# Recognition of a rubrerythrin domain by a minibinder

The target is a rubrerythrin diiron-binding domain-containing protein from Thermodesulfobacteriota.

Target sequence: MMDVLGSAVKQEKESINLYKYLADEASLASLKMLFYSLLKDGQKHLDRITNFKVLHENDAYQPDIHEFLKIFPHIVKDQGINGLCKEEVDFYREVMECKENGINNYKKFLNNASDDKSKKLLTELISQEKIHFDVVRGLCYFITEQQSSR

Starting minibinder sequence: EEFLEELSDEDQELFEEVVDEMEDILEEASESDSSDDAVEQVAPQVEYFIRFMFDLLFRVYEINNQ

Predicted complex (target, then binder):
């Protein structure tokens, strides 16, 4: 139990560091907004994991996409001003890989979890990470499709 | 678009707000010096993101109602 949650803490901290690095490296405002939103959600995940013992059953963490949807118009505007570049595609792919690895690790932790509280937490984290993966995948597809159509 | 009526009021308001912003971007493109070229580039982007946003809201709705 302790090793499972400790591994989850390490994983979330690594993701947060990645998002902070990518936000600092991104030149586009829309990309900075995206990575700061991912960073904020990662901090929320870390807080839930580290406060696992005091979580109540009614403290549900439901996935939402509101912060991400607000970014979409900014992405379209930035596309017209700056165009696409290879480095921006690599940023999305790096996040996708991070999310995919994280989801797979959380699924392994879930299979080894013995208590309902840990199972609920891990299920919530997997659901949110799948949504984040879908957001980033759809953005990556948009960017690569625009390059192909040109 | 009937699915949108099943969303919460908050989600519907957000969807409408983002669509309005997307339409403003398209309108700005139509007013540019090379408006035909700008609209041809921006219109597919707006269409993609409206569809993408709709798909994401549906996936979140399914998870939250499981």
């Amino acid at each position: 139990m302790m090793d499972v949650l400790g591994s989850a803490v390490k994983q979330e901290k690594e993701s947060i560091n990645l998002y902070k690095y990518l936000a600092d490296e991104a030149s586009l405002a829309s990309l900075k907004m995206l990575f700061y939103s991912l960073l904020k959600d990662g901090q929320k995940h870390l807080d839930r994991i580290t406060n696992f013992k005091v979580l109540h059953e009614n403290d549900a963490y439901q996935p939402d996409i509101h912060e991400f949807l607000k970014i979409f118009p900014h992405i379209v505007k930035d596309q017209g001003i700056n165009g696409l570049c290879k480095e921006e595609v690599d940023f999305y792919r790096e996040v996708m890989e991070c999310k995919e690895n994280g989801i797979n690790n959380y699924k392994k932790f879930l299979n080894n979890a013995s208590d309902d509280k840990s199972k609920k937490l891990l299920t919530e984290l997997i659901s949110q990470e799948k949504i984040h993966f879908d957001v980033v995948r759809g953005l990556c597809y948009f960017i690569t499709e625009q390059q192909s159509s040109r | 678009e009937e699915f949108l009526e099943e969303l919460s009021d908050e989600d519907q308001e957000l969807f409408e707000e983002v669509v309005d912003e997307m339409e403003d971007i398209l309108e700005e493109a139509s007013e540019s010096d090379s408006s035909d070229d700008a609209v041809e580039q921006v219109a597919p982007q707006v269409e993609y993101f409206i569809r993408f946003m709709f798909d994401l809201l549906f996936r979140v709705y399914e998870i939250n109602n499981q």

All structures and changes in binding described here were predicted by computation, not measured.

## The second helix and its target partners

Trial 1 made F49M+L56T in the binder's second helix. Phe49 had lain against target Phe72, Ile75, Val76, Leu139 and Phe142, and Leu56 against target Phe72, Asp134 and Val135. Predicted affinity was lower, and the starting design remained the baseline. Met49 kept the same partners, whereas Thr56 reached only target Ile65, suggesting that a short, polar side chain covered this largely hydrophobic surface poorly.

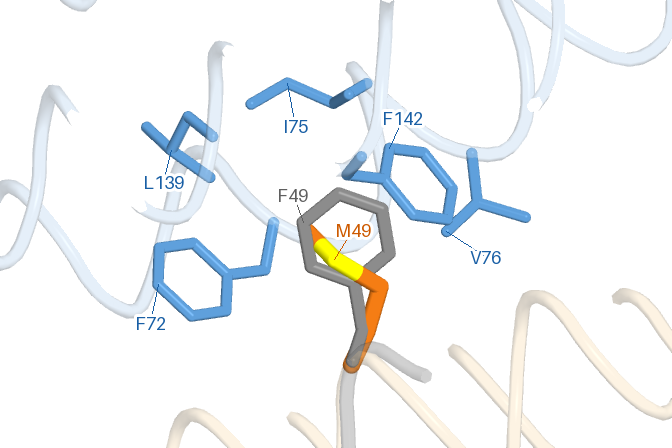
F49M beside target Phe72, Ile75, Val76, Leu139 and Phe142, with the old side chain gray, the new one orange and target residues blue. Only one of the repeated predictions is pictured each time, with dashes for its possible hydrogen bonds; only those that persist from model to model count as bonds in the text.

Trial 2 combined Y48T+L57W. Tyr48 had hydrogen-bonded to the backbone of target Gly138 and rested on target Tyr141 and Phe142, while Leu57 met target Ile65 and Leu69. Predicted binding was far weaker, and the pair was dropped. No reliable binding geometry emerged. Threonine probably could not match tyrosine's reach, and tryptophan may have been too bulky.

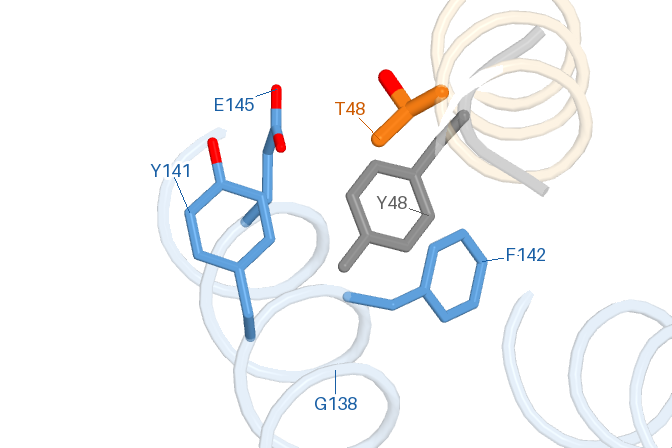
Y48T near target Gly138, Tyr141, Phe142 and Glu145.

Trial 3 tested F49M+N64R, replacing the ring beside target Phe72 and an asparagine that touched target Gln62. Predicted affinity rose, and this design became the baseline. Met49 again preserved the hydrophobic contacts, while Arg64 formed a salt bridge with target Asp64 and a hydrogen bond to the backbone of target Pro63. These polar links were a plausible source of the gain, though neither mutation was tested alone.

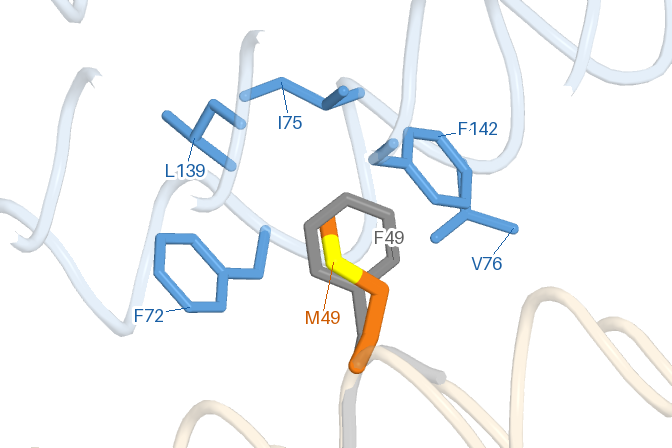
F49M among target Phe72, Ile75, Val76, Leu139 and Phe142.

## The surface around target Leu69 and Phe72

Trial 4 introduced L14F+L57Q. Leu14, in the binder's first helix, had contacted target His66, Leu69 and Lys70, and Leu57 had met target Ile65 and Leu69. The pair was predicted to be neutral and was not retained. Phe14 kept leucine's partners, while Gln57 only grazed its own. Close packing at position 57 may have been dispensable, unless the two mutations offset each other.

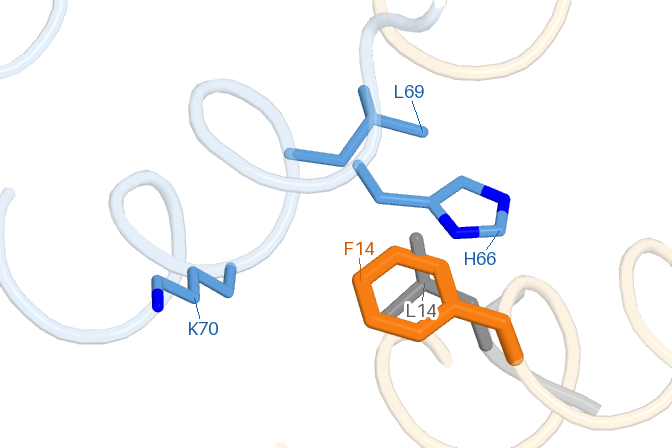
L14F beside target His66, Leu69 and Lys70.

In trial 5, L14S+F52M altered the same Leu14 along with Phe52, which had spanned target Phe72, Asp134, Val135, Gly138 and Leu139. Predicted affinity fell, so the baseline stood. Ser14 scarcely reached target His66 and Leu69, and Met52 lost target Asp134 and Val135. Thinner packing at either site could have accounted for the decline.

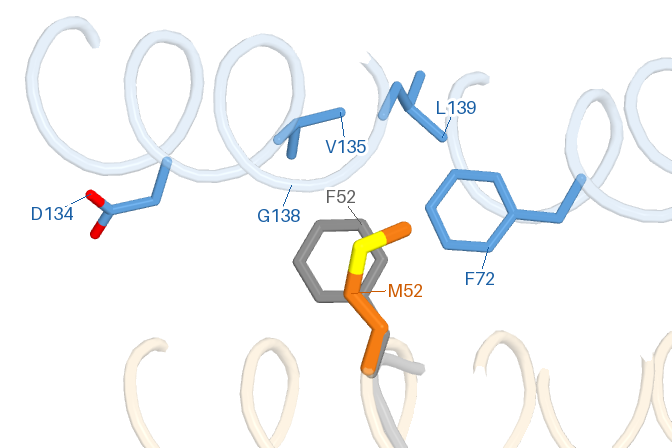
F52M with target Phe72, Asp134, Val135, Gly138 and Leu139.

Trial 6 made L14N alone, at the leucine facing target His66, Leu69 and Lys70. It was predicted to be strongly deleterious and was discarded. The complex could not be modelled with confidence. Asparagine is close to leucine in size, so the likely problem was polarity: an amide pays to shed its water and recovers little against a nonpolar surface.

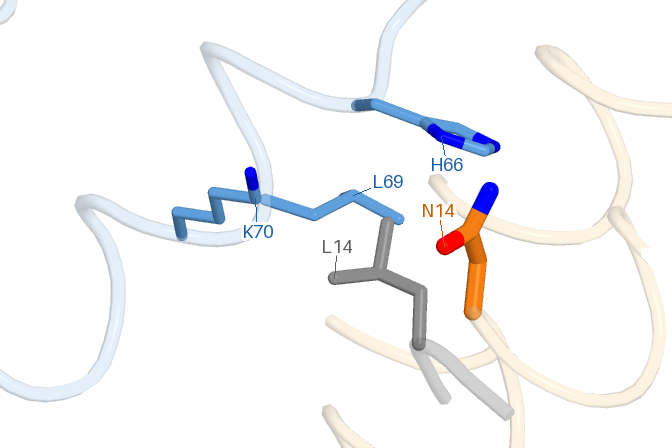
L14N overlaid on the earlier design's pose, near target His66, Leu69 and Lys70.

Trial 7 paired I25V+F52H. Ile25, in the first helix, had rested on target Pro73, Val76 and Lys77, and Phe52 on the patch including target Phe72, Val135 and Leu139. Predicted binding was weaker, leaving the baseline unchanged. Val25 touched target Lys77 and Ile81 instead. His52 hydrogen-bonded to the backbone of target Asp134 but left that hydrophobic patch, and binder Tyr48 lost its hydrogen bond. The new interactions, including a salt bridge from binder Glu28 to target Lys77, apparently did not repay these losses.

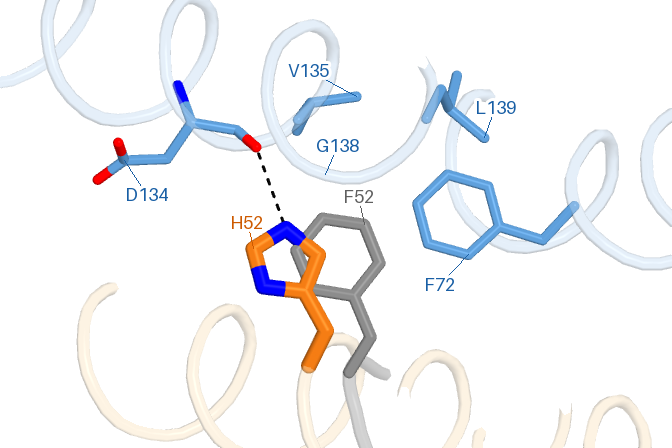
F52H with target Phe72, Asp134, Val135, Gly138 and Leu139.

Trial 8 examined M22Q+Q41L. Met22, in the first helix, had covered target Phe72, Pro73 and Val76; Gln41, in the second, had no lasting target contact. Predicted affinity was much lower, and neither mutation was kept. No dependable pose was found. An amide facing those nonpolar residues was the likelier cause, although Leu41 could not be excluded.

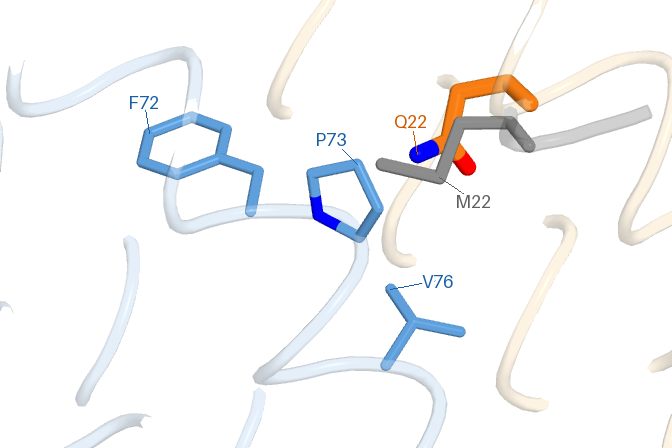
M22Q overlaid on the earlier design's pose, near target Phe72, Pro73 and Val76.

Trial 9 made the single mutation L14V, again opposite target His66, Leu69 and Lys70. It was predicted to be beneficial and entered the baseline. Val14 retained these partners, while binder Val18 gained target Leu69 and binder Ile63 gained target Ser127. A compact hydrophobic side chain may have let the helices settle better, but the Val18 contact had also appeared in unsuccessful trials and could not alone explain the gain.

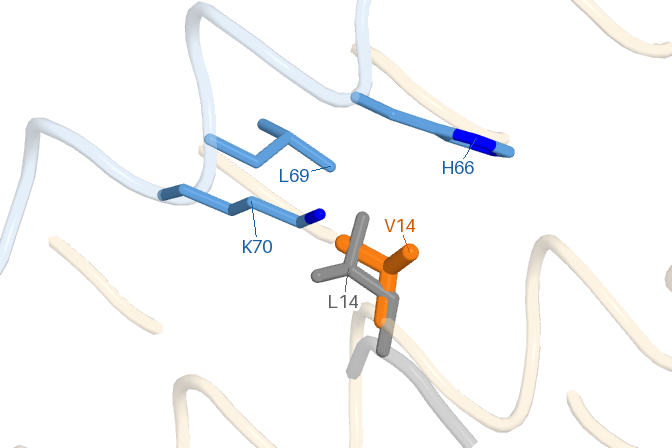
L14V beside target His66, Leu69 and Lys70.

## The flanks of the interface

Trial 10 applied Y48L+L57I to the tyrosine bonded to target Gly138 and the leucine against target Ile65 and Leu69. Predicted affinity fell sharply, and the baseline was retained. Ile57 kept its partners, but Leu48, with neither ring nor hydroxyl, lost the hydrogen bond and target Tyr141, touching only target Phe142. As in trial 2, suspicion fell on the loss of tyrosine, although position 57 had changed both times.

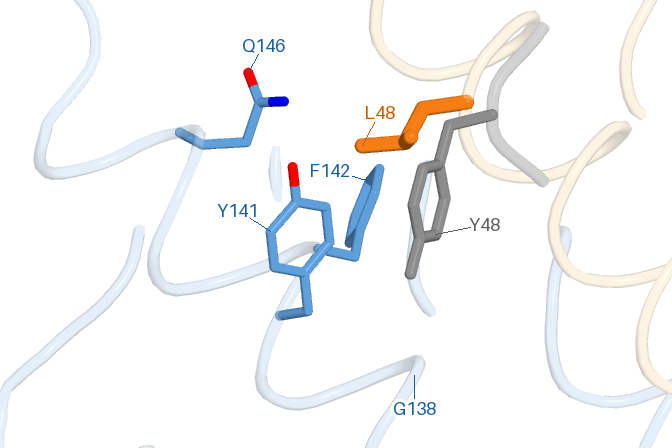
Y48L near target Gly138, Tyr141, Phe142 and Gln146.

Trial 11 made E17I+V18I in the first helix, where Glu17 had brushed target Lys70 and Val18 had contacted target Leu69 and Pro73. Predicted affinity was essentially unchanged, so the pair was set aside. Ile17 made no persistent contact, and Ile18 added target Lys70. Binder Val14, Leu57 and Val60 each gave up a partner, so the extra bulk seemed merely to redistribute the packing.

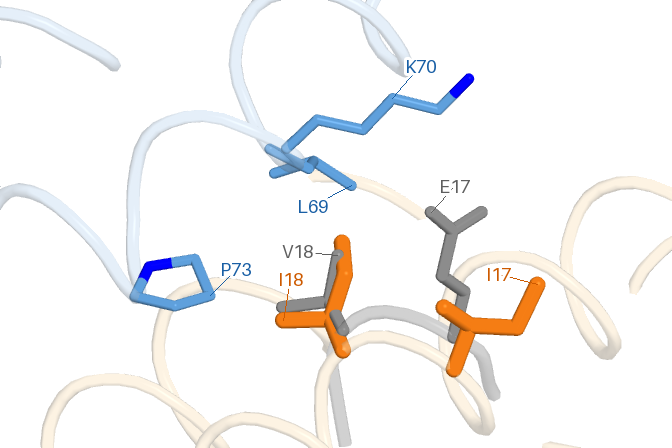
V18I and E17I near target Leu69, Lys70 and Pro73.

## Where the two helices meet the target

Trial 12 tested M49F+M53Y in the second helix. Met49 had occupied the hydrophobic patch between target Phe72 and Phe142, and Met53 had contacted target Leu69 and Phe72. The pair was predicted to be highly deleterious and was rejected. The binder's placement became uncertain. Because the starting design had accommodated Phe49, crowding by Tyr53 was the more plausible explanation.

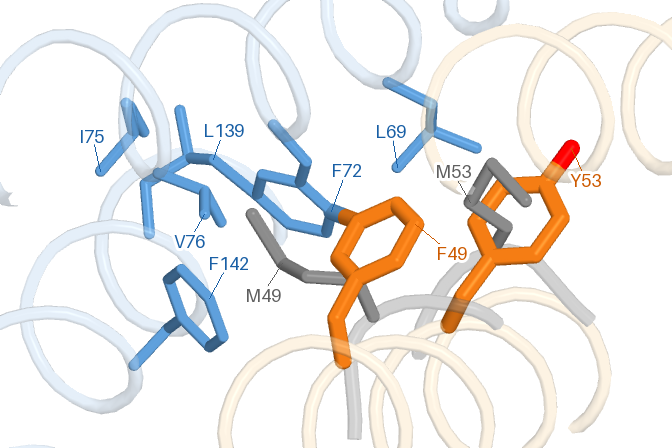
M49F and M53Y with target Leu69, Phe72, Ile75, Val76, Leu139 and Phe142.

Trial 13 combined V14A+E21Q in the first helix. Val14 had faced target His66, Leu69 and Lys70, and Glu21 had leaned on target Pro73. Predicted binding was much weaker, and the baseline held. No trustworthy complex was obtained. Alanine may have been too small to fill the site, though removing the charge at position 21 could also have contributed.

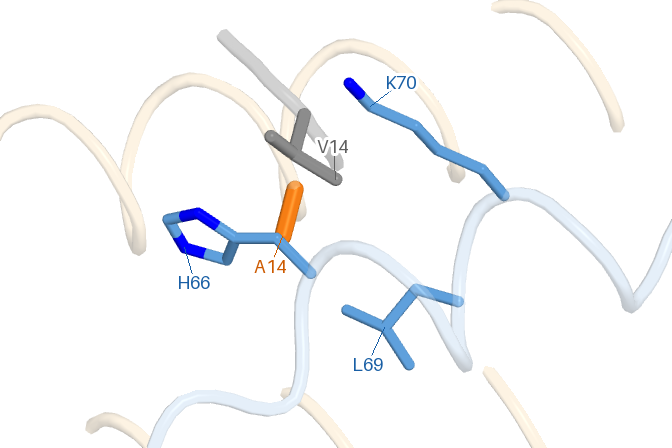
V14A overlaid on the earlier design's pose, near target His66, Leu69 and Lys70.

In trial 14, D11E+M53K changed the first-helix aspartate hydrogen-bonded to target His66 and the methionine against target Leu69 and Phe72. Predicted affinity was far lower, and both mutations were discarded. The prediction gave no well-defined binding mode. Lysine would probably have buried a charge among hydrophobic groups, and the longer glutamate may have misaligned the hydrogen bond.

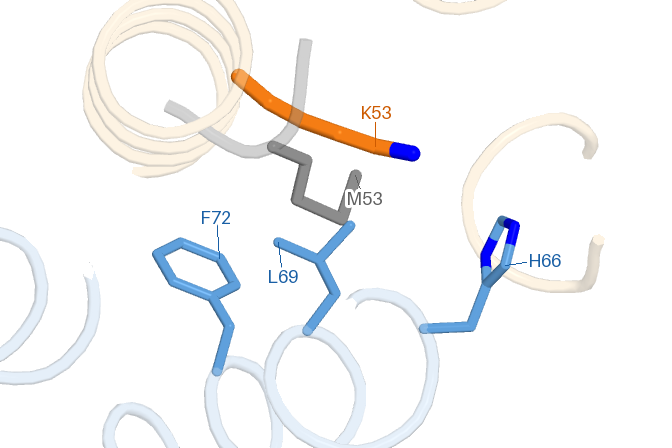
M53K near target His66, Leu69 and Phe72.

Trial 15 made M22L+M53A, one mutation in each helix. Met22 had touched target Phe72, Pro73 and Val76, and Met53 target Leu69 and Phe72. Predicted affinity was higher, making this the new baseline. Leu22 retained target Pro73 and Val76, Ala53 retained target Phe72, and binder Leu56 gained target Leu69, while binder Val60 and Ile63 lost some packing. The contacts did not explain the gain. Relief of crowding around target Phe72 was possible, as was a benefit from replacing flexible methionines, but neither mutation was isolated.

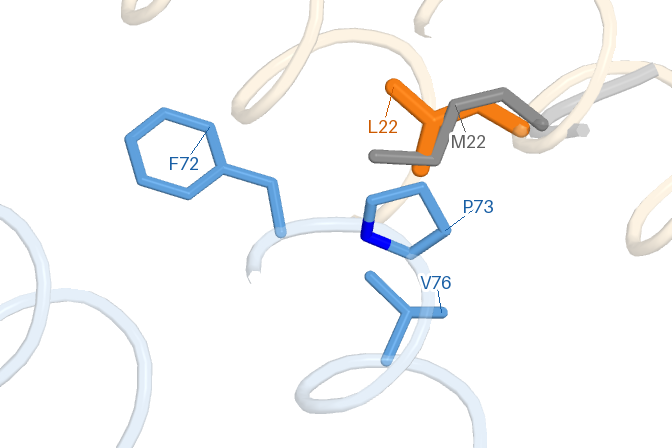
M22L beside target Phe72, Pro73 and Val76.

Trial 16 made E23N at a first-helix glutamate with no stable target contact. It was predicted to be neutral and was not adopted. Asn23 likewise stayed clear of the target, which probably explained why the lost charge mattered little.

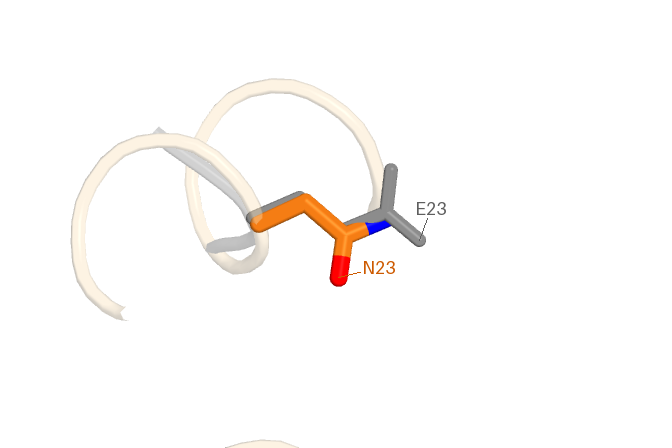
E23N, with no target residue close enough to be drawn.

## The interface as a whole

The best design was that of trial 15, carrying L14V+M22L+F49M+M53A+N64R. Its interface was modelled with confidence, and its predicted binding was far stronger than that of the starting design.

Final sequence: EEFLEELSDEDQEVFEEVVDELEDILEEASESDSSDDAVEQVAPQVEYMIRFAFDLLFRVYEIRNQ

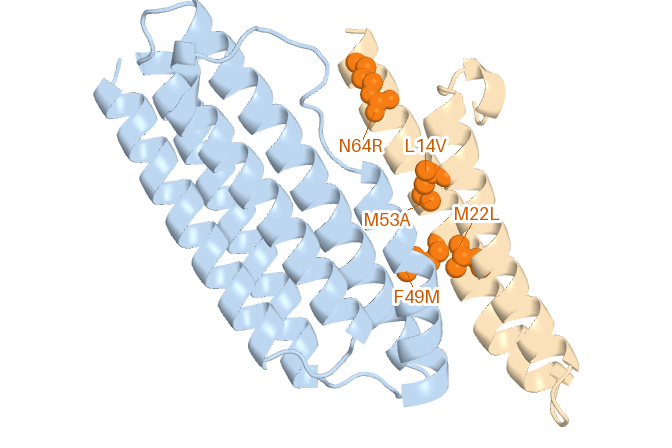
The final complex, with the target pale blue, the binder pale orange and side chains that differ from the start shown as orange spheres.

The predictions favored a well-fitted hydrophobic face over target Leu69, Phe72, Pro73, Val76, Val135 and Leu139. On the binder's first helix, this meant valine at position 14, the only gain traced to a single mutation, with aliphatic residues at 18, 22 and 25. On the second, it meant methionine or phenylalanine at 49, phenylalanine at 52, leucine at 56 and a nonpolar residue at 53, where alanine sufficed alongside Leu22.

Around this core, the favored designs kept binder Tyr48 hydrogen-bonded to the backbone of target Gly138, binder Asp11 bonded to target His66, and binder Arg59 paired with target Asp134. Binder Arg64 arrived with a predicted gain, but its salt bridge was absent from the final model, leaving its role uncertain.

The predictions argued against asparagine at binder position 14 and, less directly because the mutations came in pairs, against very small residues there, polar residues at 22, 52 and 56, a ring or charge at 53, and replacement of Tyr48.